# A nanobody against a Pseudomonas tail assembly chaperone

Target, the tail assembly chaperone: MAKISFQQNPTFKVDVEIPRVGGSAVKVPFTFNYLNRDQLAEFTDAEIQYSKEISDLIKDEQPSVKEVSAKAEEFQFDQLKKAINSWGFSEDLTDDNLRAVIRSAVAVPIAILDAYKGAYNKAREGNLPA

Starting binder, a 122-residue nanobody: QVQLQESGGGLVQAGGSLRLSCAASGTITSNFARGWYRQAPGKERELVAGISYLGSTNYADSVKGRFTISRDNAKNTVYLQMNSLKPEDTAVYYCAVNPVPTGPNPEAVAYWGQGTQVTVSS

Predicted complex (target, then binder):
Amino acid sequence: MAKISFQQNPTFKVDVEIPRVGGSAVKVPFTFNYLNRDQLAEFTDAEIQYSKEISDLIKDEQPSVKEVSAKAEEFQFDQLKKAINSWGFSEDLTDDNLRAVIRSAVAVPIAILDAYKGAYNKAREGNLPA
Amino acid sequence: QVQLQESGGGLVQAGGSLRLSCAASGTITSNFARGWYRQAPGKERELVAGISYLGSTNYADSVKGRFTISRDNAKNTVYLQMNSLKPEDTAVYYCAVNPVPTGPNPEAVAYWGQGTQVTVSS
Repeated sequence: MAKISFQQNPTFKVDVEIPRVGGSAVKVPFTFNYLNRDQLAEFTDAEIQYSKEISDLIKDEQPSVKEVSAKAEEFQFDQLKKAINSWGFSEDLTDDNLRAVIRSAVAVPIAILDAYKGAYNKAREGNLPA
Repeated sequence: QVQLQESGGGLVQAGGSLRLSCAASGTITSNFARGWYRQAPGKERELVAGISYLGSTNYADSVKGRFTISRDNAKNTVYLQMNSLKPEDTAVYYCAVNPVPTGPNPEAVAYWGQGTQVTVSS
């Protein structure tokens, strides 16, 4: 009889629709990390903290679009470092290439994170295979 | 400076429809996630519908199939189409923005509108 472990699969796969300037979106395969309860709580708290920081910045300091964009890029880098195990882009997954992806277009990091969170929510509802 | 302008509320008969809209000012908020919340008398404010910058949506179970959230990024405006309205939908509806542009985290709302009353008579 096979042994049954309590461990969840550490990753799951999603094809992400990546927007392309002047063209149709392309599907790029991603492998994402499965976050346990503590890691998911930390991910969620980071979003709450980021939202408060941006709100305070806008209220108190009248920042430029560039300043807010730079903070968004930094936050998205931190999120994607936690979320991405591997990606189907031809470039290697490195910090420099991840920053380049984030800077390439506003919609690209958002599409990746939407796909990650969407697949995660389906898994929590029991709709995705482990 | 972020300002939210809701419109489209009012009185409607049960089974009727309303469309709420909310324009947000400023280019800083152009890629924020958007949402609609409601608060009925004696109840806590609750999420009704959320939409990411790219259009990924989520809905409260009580409104699924009846309400549709959409956004027009060029106008920085979010809409809530409310069909098959019930007296239980009576509430003040608040537009919301969230600097996190992806799927919903209701605890991360940064800015609220002043609200628009929706009253559904039986």

The site is largely helical. The binder's CDR1 lies against target I58 and V68, CDR2 meets the area around target I110 and D114, and CDR3 bridges target stretches T44 to S55 and I110 to K117. Numbering is sequential along each chain, not by an antibody scheme.

All structures and effects here are computed, and none has been checked by experiment. Each variant carries substitutions in the binder and is compared with the reference, the best design so far.

## CDR1 and the flanks of CDR3

What is the expected effect of N31->H, N105->L and A110->G on binding?

Result: They are expected to enhance it, and this variant becomes the reference. N31 only grazes target V106, whereas the H31 ring packs against it. L105 gives up hydrogen bonds to target T44 and E47, and position 110 stays marginal. Elsewhere, binder N98 gains a hydrogen bond to target S51, while E107 and A108 lose packing on target I48. The new ring contact may help, but no substitution is isolated.

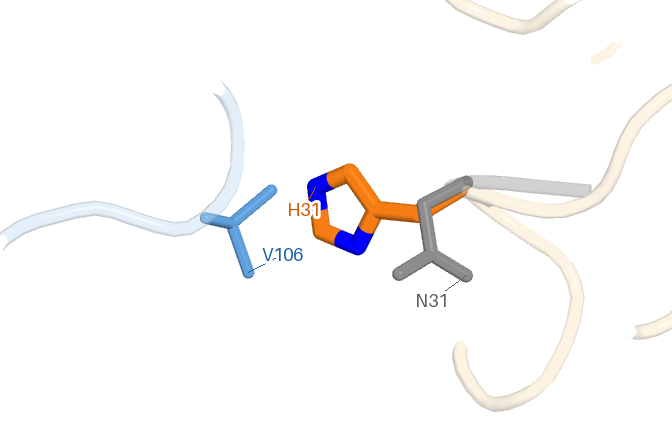
N31->H beside target V106, with the old side chain gray, the new one orange and target residues blue. Only one of the repeated predictions is pictured each time, with dashes for its possible hydrogen bonds; the text follows the consensus of the predictions, so the two can differ.

True or false: with I28->K and P99->H, the binder is predicted to bind less well than the reference?

Result: True, far less well, and no reliable pose emerges. I28 sits among target I58, P63, V65 and V68, a nonpolar patch that probably suits a charged lysine poorly. P99 rests on target S51 and I54, and histidine there also removes a backbone restraint.

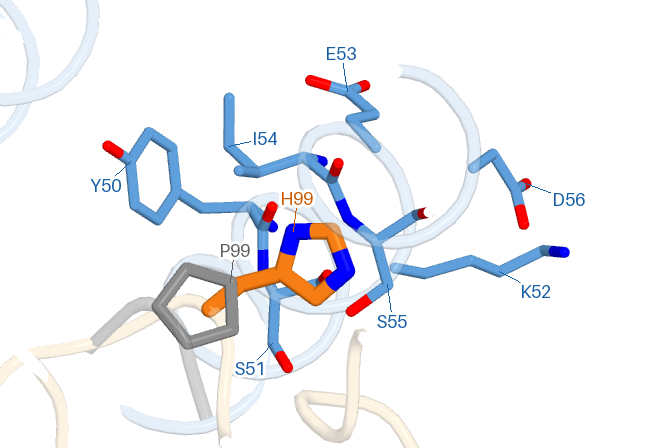
P99->H laid onto the earlier design's pose, near target Y50, S51, I54 and S55.

What do F32->K, L54->V and V100->L do to the interaction?

Result: They are predicted to loosen it greatly, leaving the binder's placement uncertain. In the reference, F32 touches target I58, L54 touches target I110 and A111, and V100 lies against target E47 and Y50. Losing the aromatic ring or crowding position 100 could each be responsible.

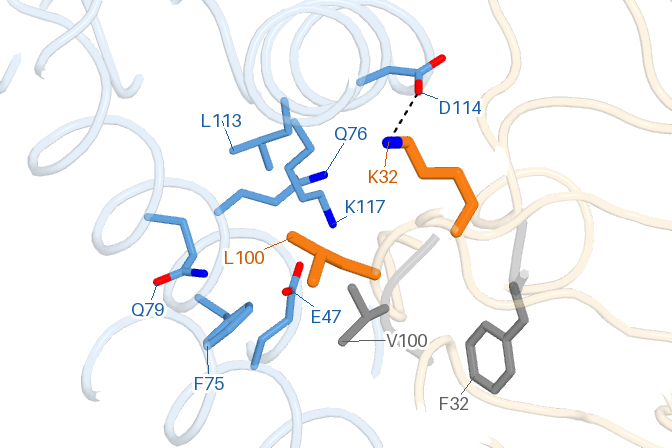
V100->L and F32->K, with target residues including E47, Q76, L113 and K117.

## CDR2 and the tip of CDR3

Do R34->M, L54->G and P104->F leave binding intact?

Result: Yes, and they improve it in the model, so all three are carried forward. Direct contacts do not explain why: M34 and F104 have no lasting ones, and G54 surrenders leucine's packing on target I110 and A111. The loops may settle better, since binder S56 now packs on target D114, T27 reaches target V65, and T102 gains a backbone hydrogen bond with target K117, although N98 loses its bond to target S51.

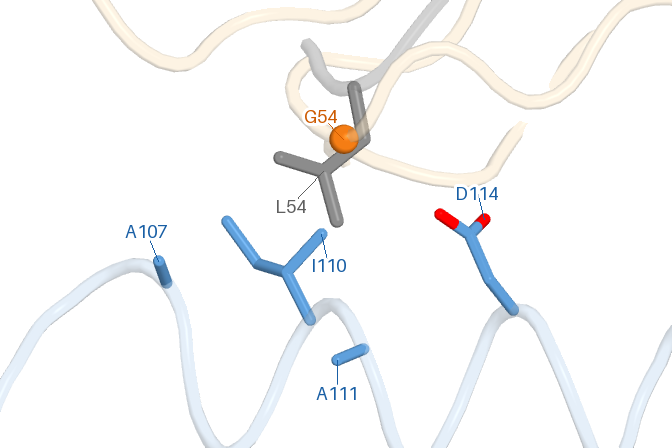
L54->G beside target A107, I110, A111 and D114.

How are I28->P and G103->S expected to affect binding?

Result: They are expected to strengthen it, giving a new reference. P28 keeps isoleucine's contacts with target I58, V65 and V68, while S103 only brushes target E47 and K117. Binder T27 and L105 each lose a packing contact. Both new residues restrict the backbone more than the old ones, so stiffer loops are a possible reason.

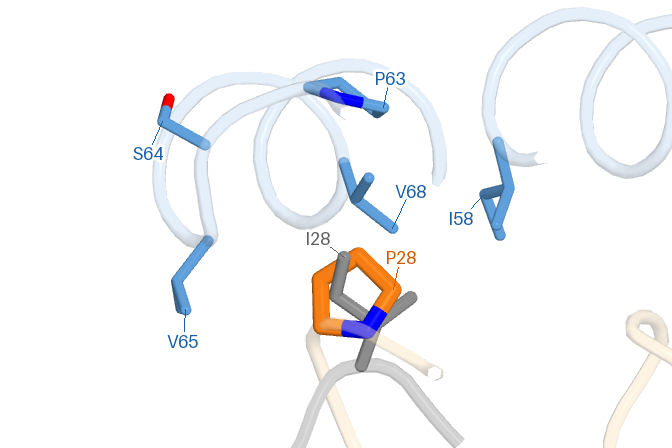
I28->P beside target I58, P63, V65 and V68.

## CDR3 across the target helices

True or false: P99->R, S103->T and Y111->F are predicted to weaken binding?

Result: True, and the reference stays. R99 trades target S51 for I58 while keeping I54. T103 hydrogen-bonds to target E47, and F111 extends from target S55 to I58 and K59. These added contacts do not explain the decline, though losing proline's rigidity might.

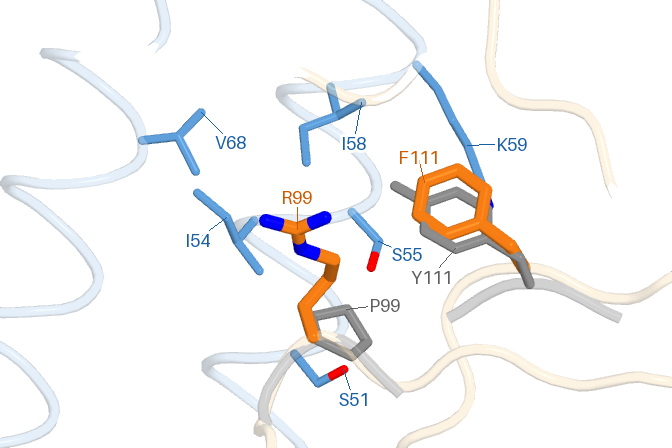
P99->R and Y111->F near target S51, I54, S55, I58 and K59.

What happens to the interaction with Y53->K, T102->R and Y111->L?

Result: It is predicted to loosen sharply, with no dependable pose. T102 packs against target I110, L113, D114 and K117, and hydrogen-bonds to K117 through both side chain and backbone. Arginine would put bulk and positive charge beside that lysine. The binder also loses the rings resting on target I110 and S55.

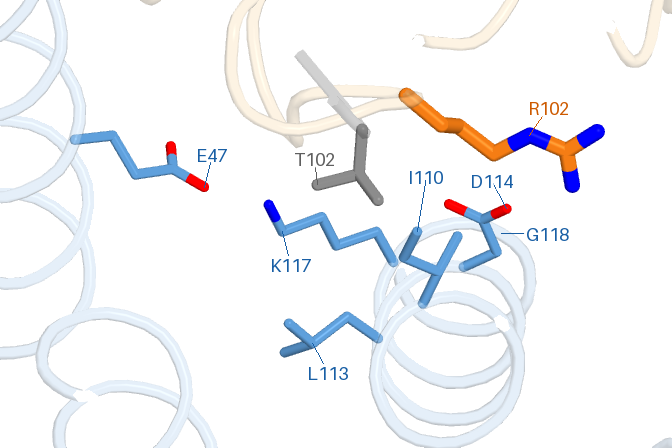
T102->R among target E47, I110, L113, D114 and K117.

Does binding survive N98->Y and Y111->A?

Result: No, predicted binding is severely impaired and the pose is unresolved. N98 sits at the edge of contact with target S51, where tyrosine may not fit. Alanine removes the ring that Y111 lays on target S55.

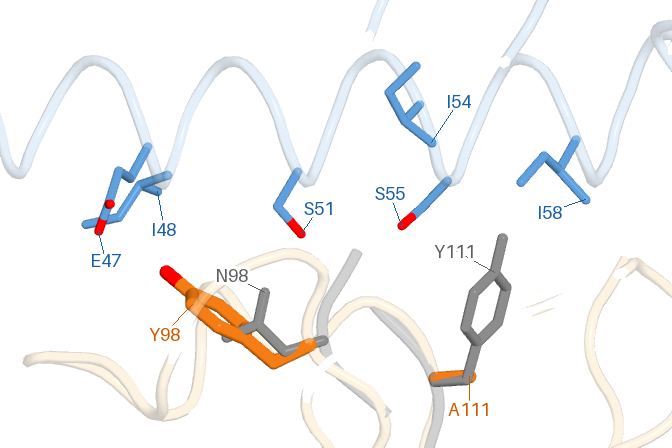
Y111->A and N98->Y laid onto the earlier design's pose, near target S51, I54, S55 and I58.

## Contacts around target I110 and K117

What effect should G26->P, Y53->F and T102->L have on binding?

Result: They are expected to diminish it greatly, and the model finds no convincing pose. F53 retains a ring suited to target I110, but L102 cannot make threonine's side-chain hydrogen bond to target K117. Proline may also distort CDR1 where G26 skims target I58.

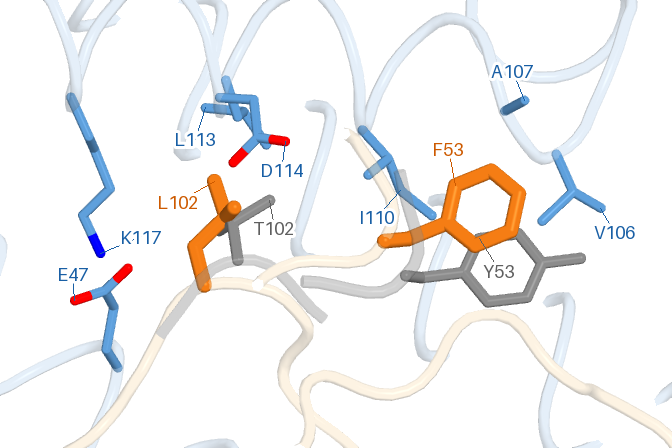
T102->L and Y53->F near target V106, I110, L113, D114 and K117.

True or false: with T29->N, S56->D and T102->Y, predicted binding falls below the reference's?

Result: True, by a wide margin, with no trustworthy pose. S56 hydrogen-bonds to target D114, so aspartate would likely set two negative charges together. Tyrosine is probably too large for the space T102 occupies. T29 only skims target V65, V68 and S69.

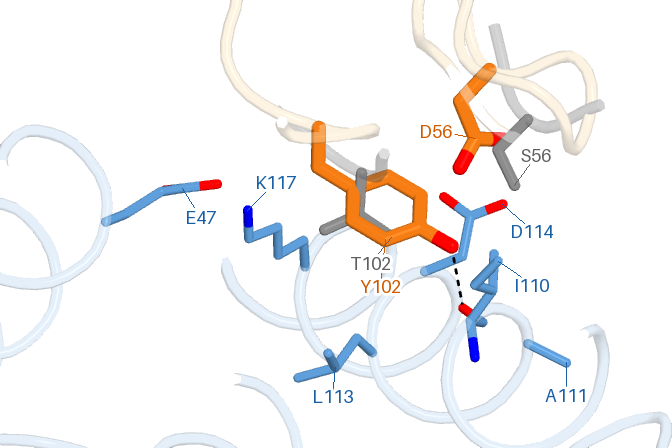
T102->Y and S56->D near target I110, L113, D114 and K117.

What do H31->I, V100->R and Y111->M do to the interaction?

Result: They loosen it greatly in the prediction, and the binder has no settled position. The rings facing target V106 and S55 both go. Arginine might seem a partner for target E47, but V100 packs against E47 and Y50, and this site may lack room for a longer side chain.

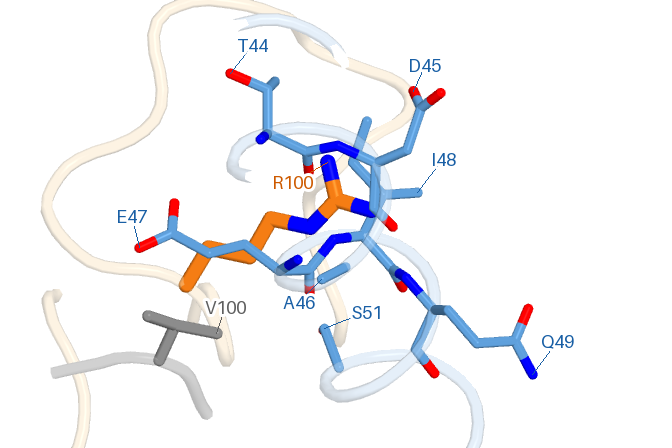
V100->R laid onto the earlier design's pose, near target T44, E47, I48 and S51.

Do Y53->W and L105->T leave binding intact?

Result: Yes, predicted binding is essentially untouched, and the reference is kept. W53 spreads from target I110 onto V106 and A107, so this nonpolar surface appears to accept a larger ring, though the pair brings no net gain. T105, like leucine, only brushes the target near T44.

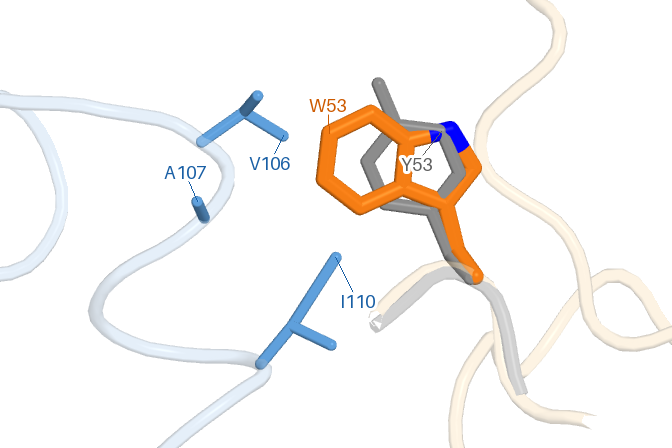
Y53->W against target V106, A107 and I110.

## Contacts at target V106, I48 and S51

What is the expected effect of H31->W, E107->V and V109->N?

Result: Binding is expected to diminish greatly, with no credible pose. Tryptophan may overfill the space where H31 meets target V106. E107 packs on target I48, which a shorter valine may not reach, and V109 has only glancing contact with target S51.

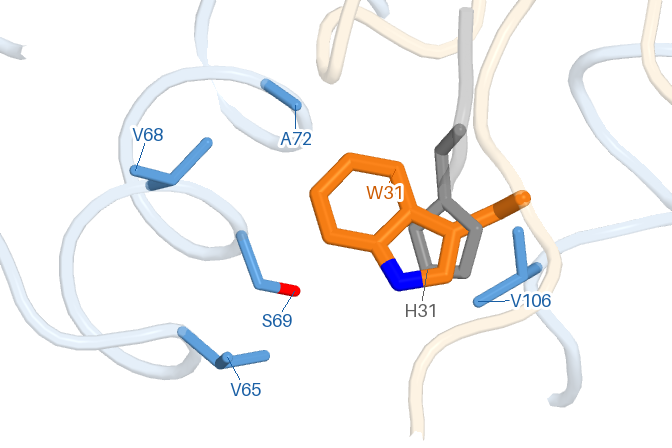
H31->W near target V65, V68, S69, A72 and V106.

True or false: P28->V, P99->S and T102->I make the modelled binding weaker?

Result: True, much weaker, and the pose shifts. V28 only grazes target V65. S99 keeps target I54 and hydrogen-bonds to S51, but I102 loses threonine's packing and hydrogen bonds, and binder Y53 leaves target I110. Isoleucine is branched like threonine yet larger and without a hydroxyl, which suggests that branching alone is not enough.

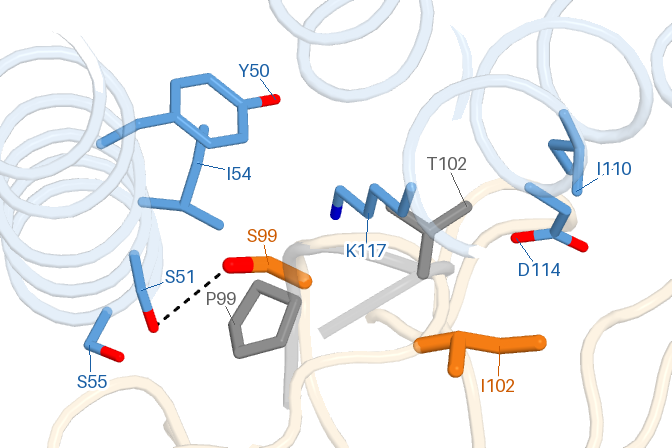
T102->I and P99->S near target S51, I54, I110, D114 and K117.

How do P101->L, L105->Y and A108->V change the interaction?

Result: They are predicted to loosen it greatly, despite adding contacts. L101 still touches target I110. Y105 packs on target T44 and I48 and hydrogen-bonds to E47, and V108 adds packing on E47. Binder S103 gains hydrogen bonds to target E47 and K117, but T102 loses its backbone bond with K117. The contacts do not readily explain so large a drop.

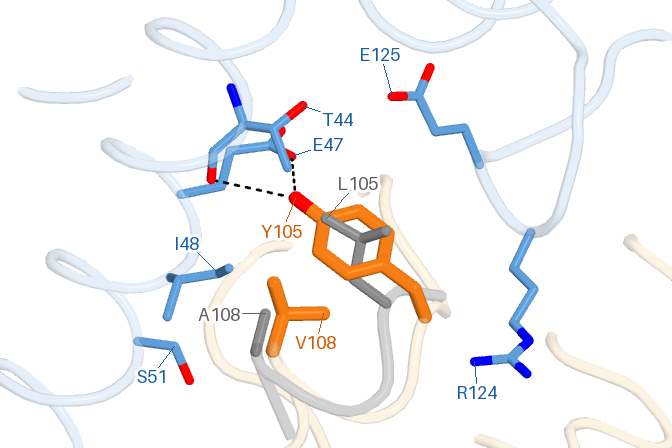
L105->Y and A108->V near target T44, E47, I48 and S51.

Is binding preserved with P99->D and E107->T?

Result: No, the model predicts a severe loss and cannot place the binder reliably. Aspartate brings charge to where P99 packs on target S51 and I54, and frees the backbone. Threonine shortens the side chain resting on target I48. Either could contribute.

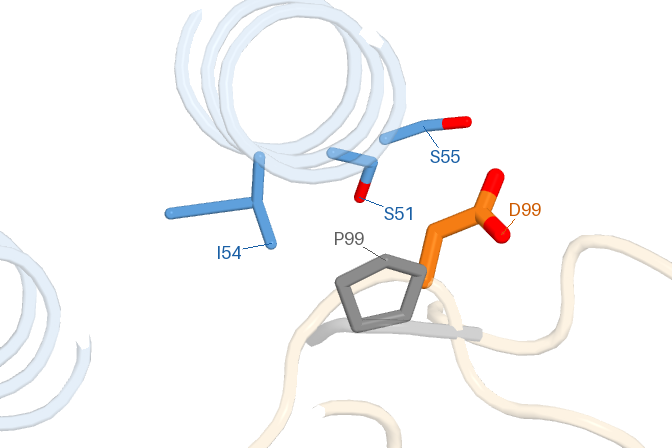
P99->D beside target S51, I54 and S55.

What are T29->S, P101->S and L105->A expected to do to binding?

Result: They are expected to diminish it. S101 still meets target I110, but offers less nonpolar surface and less rigidity than proline, a plausible cost. S29 only brushes target V68, and A105 has no consistent contact.

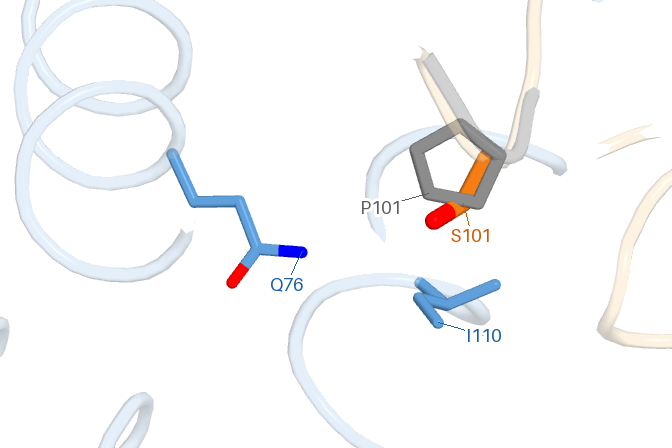
P101->S with target Q76 and I110.

## What this target wants from a binder

The best design is the reference that arises with I28->P and G103->S, and it also carries N31->H, R34->M, L54->G, P104->F, N105->L and A110->G. It is predicted to bind far better than the starting binder, with a confidently modelled interface.

Its sequence: QVQLQESGGGLVQAGGSLRLSCAASGTPTSHFAMGWYRQAPGKERELVAGISYGGSTNYADSVKGRFTISRDNAKNTVYLQMNSLKPEDTAVYYCAVNPVPTSFLPEAVGYWGQGTQVTVSS

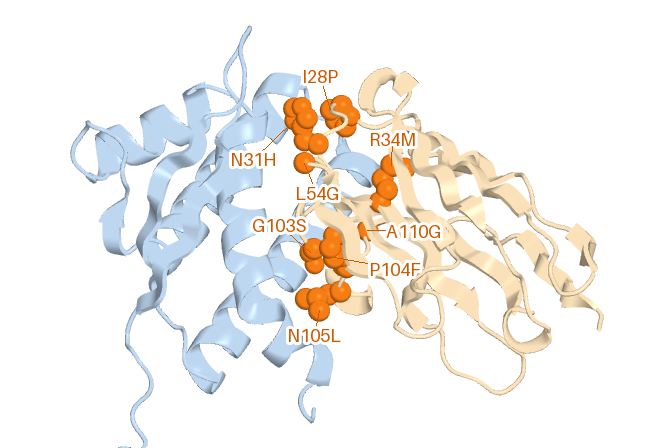
The whole final complex, with the target pale blue, the binder pale orange and side chains that differ from the start as orange spheres.

Because substitutions come in groups, preferences at single positions are inferences. In CDR3, the predictions favor P99, V100, P101 and T102, compact residues spanning target E47, Y50, S51, I54 and I110 to K117. Position 102 appears to need a small side chain with a hydroxyl for target K117: every variant replacing it fares far worse. Every variant replacing P99, V100, P101 or Y111 also falls behind. Binder E107 and A108 cover target I48, the A108 backbone bonds to target S51, and the Y111 ring rests on target S55.

In CDR1, the predictions favor nonpolar P28 on target I58, V65 and V68, and a modest ring, H31, on target V106. In CDR2, they favor an aromatic residue at 53 for target I110 and small hydroxyl residues, S52 and S56, for target D114, while position 54 can do without a side chain.

The predictions argue against charge on the nonpolar patches, an acid facing target D114, extra bulk at binder positions 100 and 102, and removing the CDR3 prolines at 99 and 101. Added contacts alone do not guarantee better predicted binding.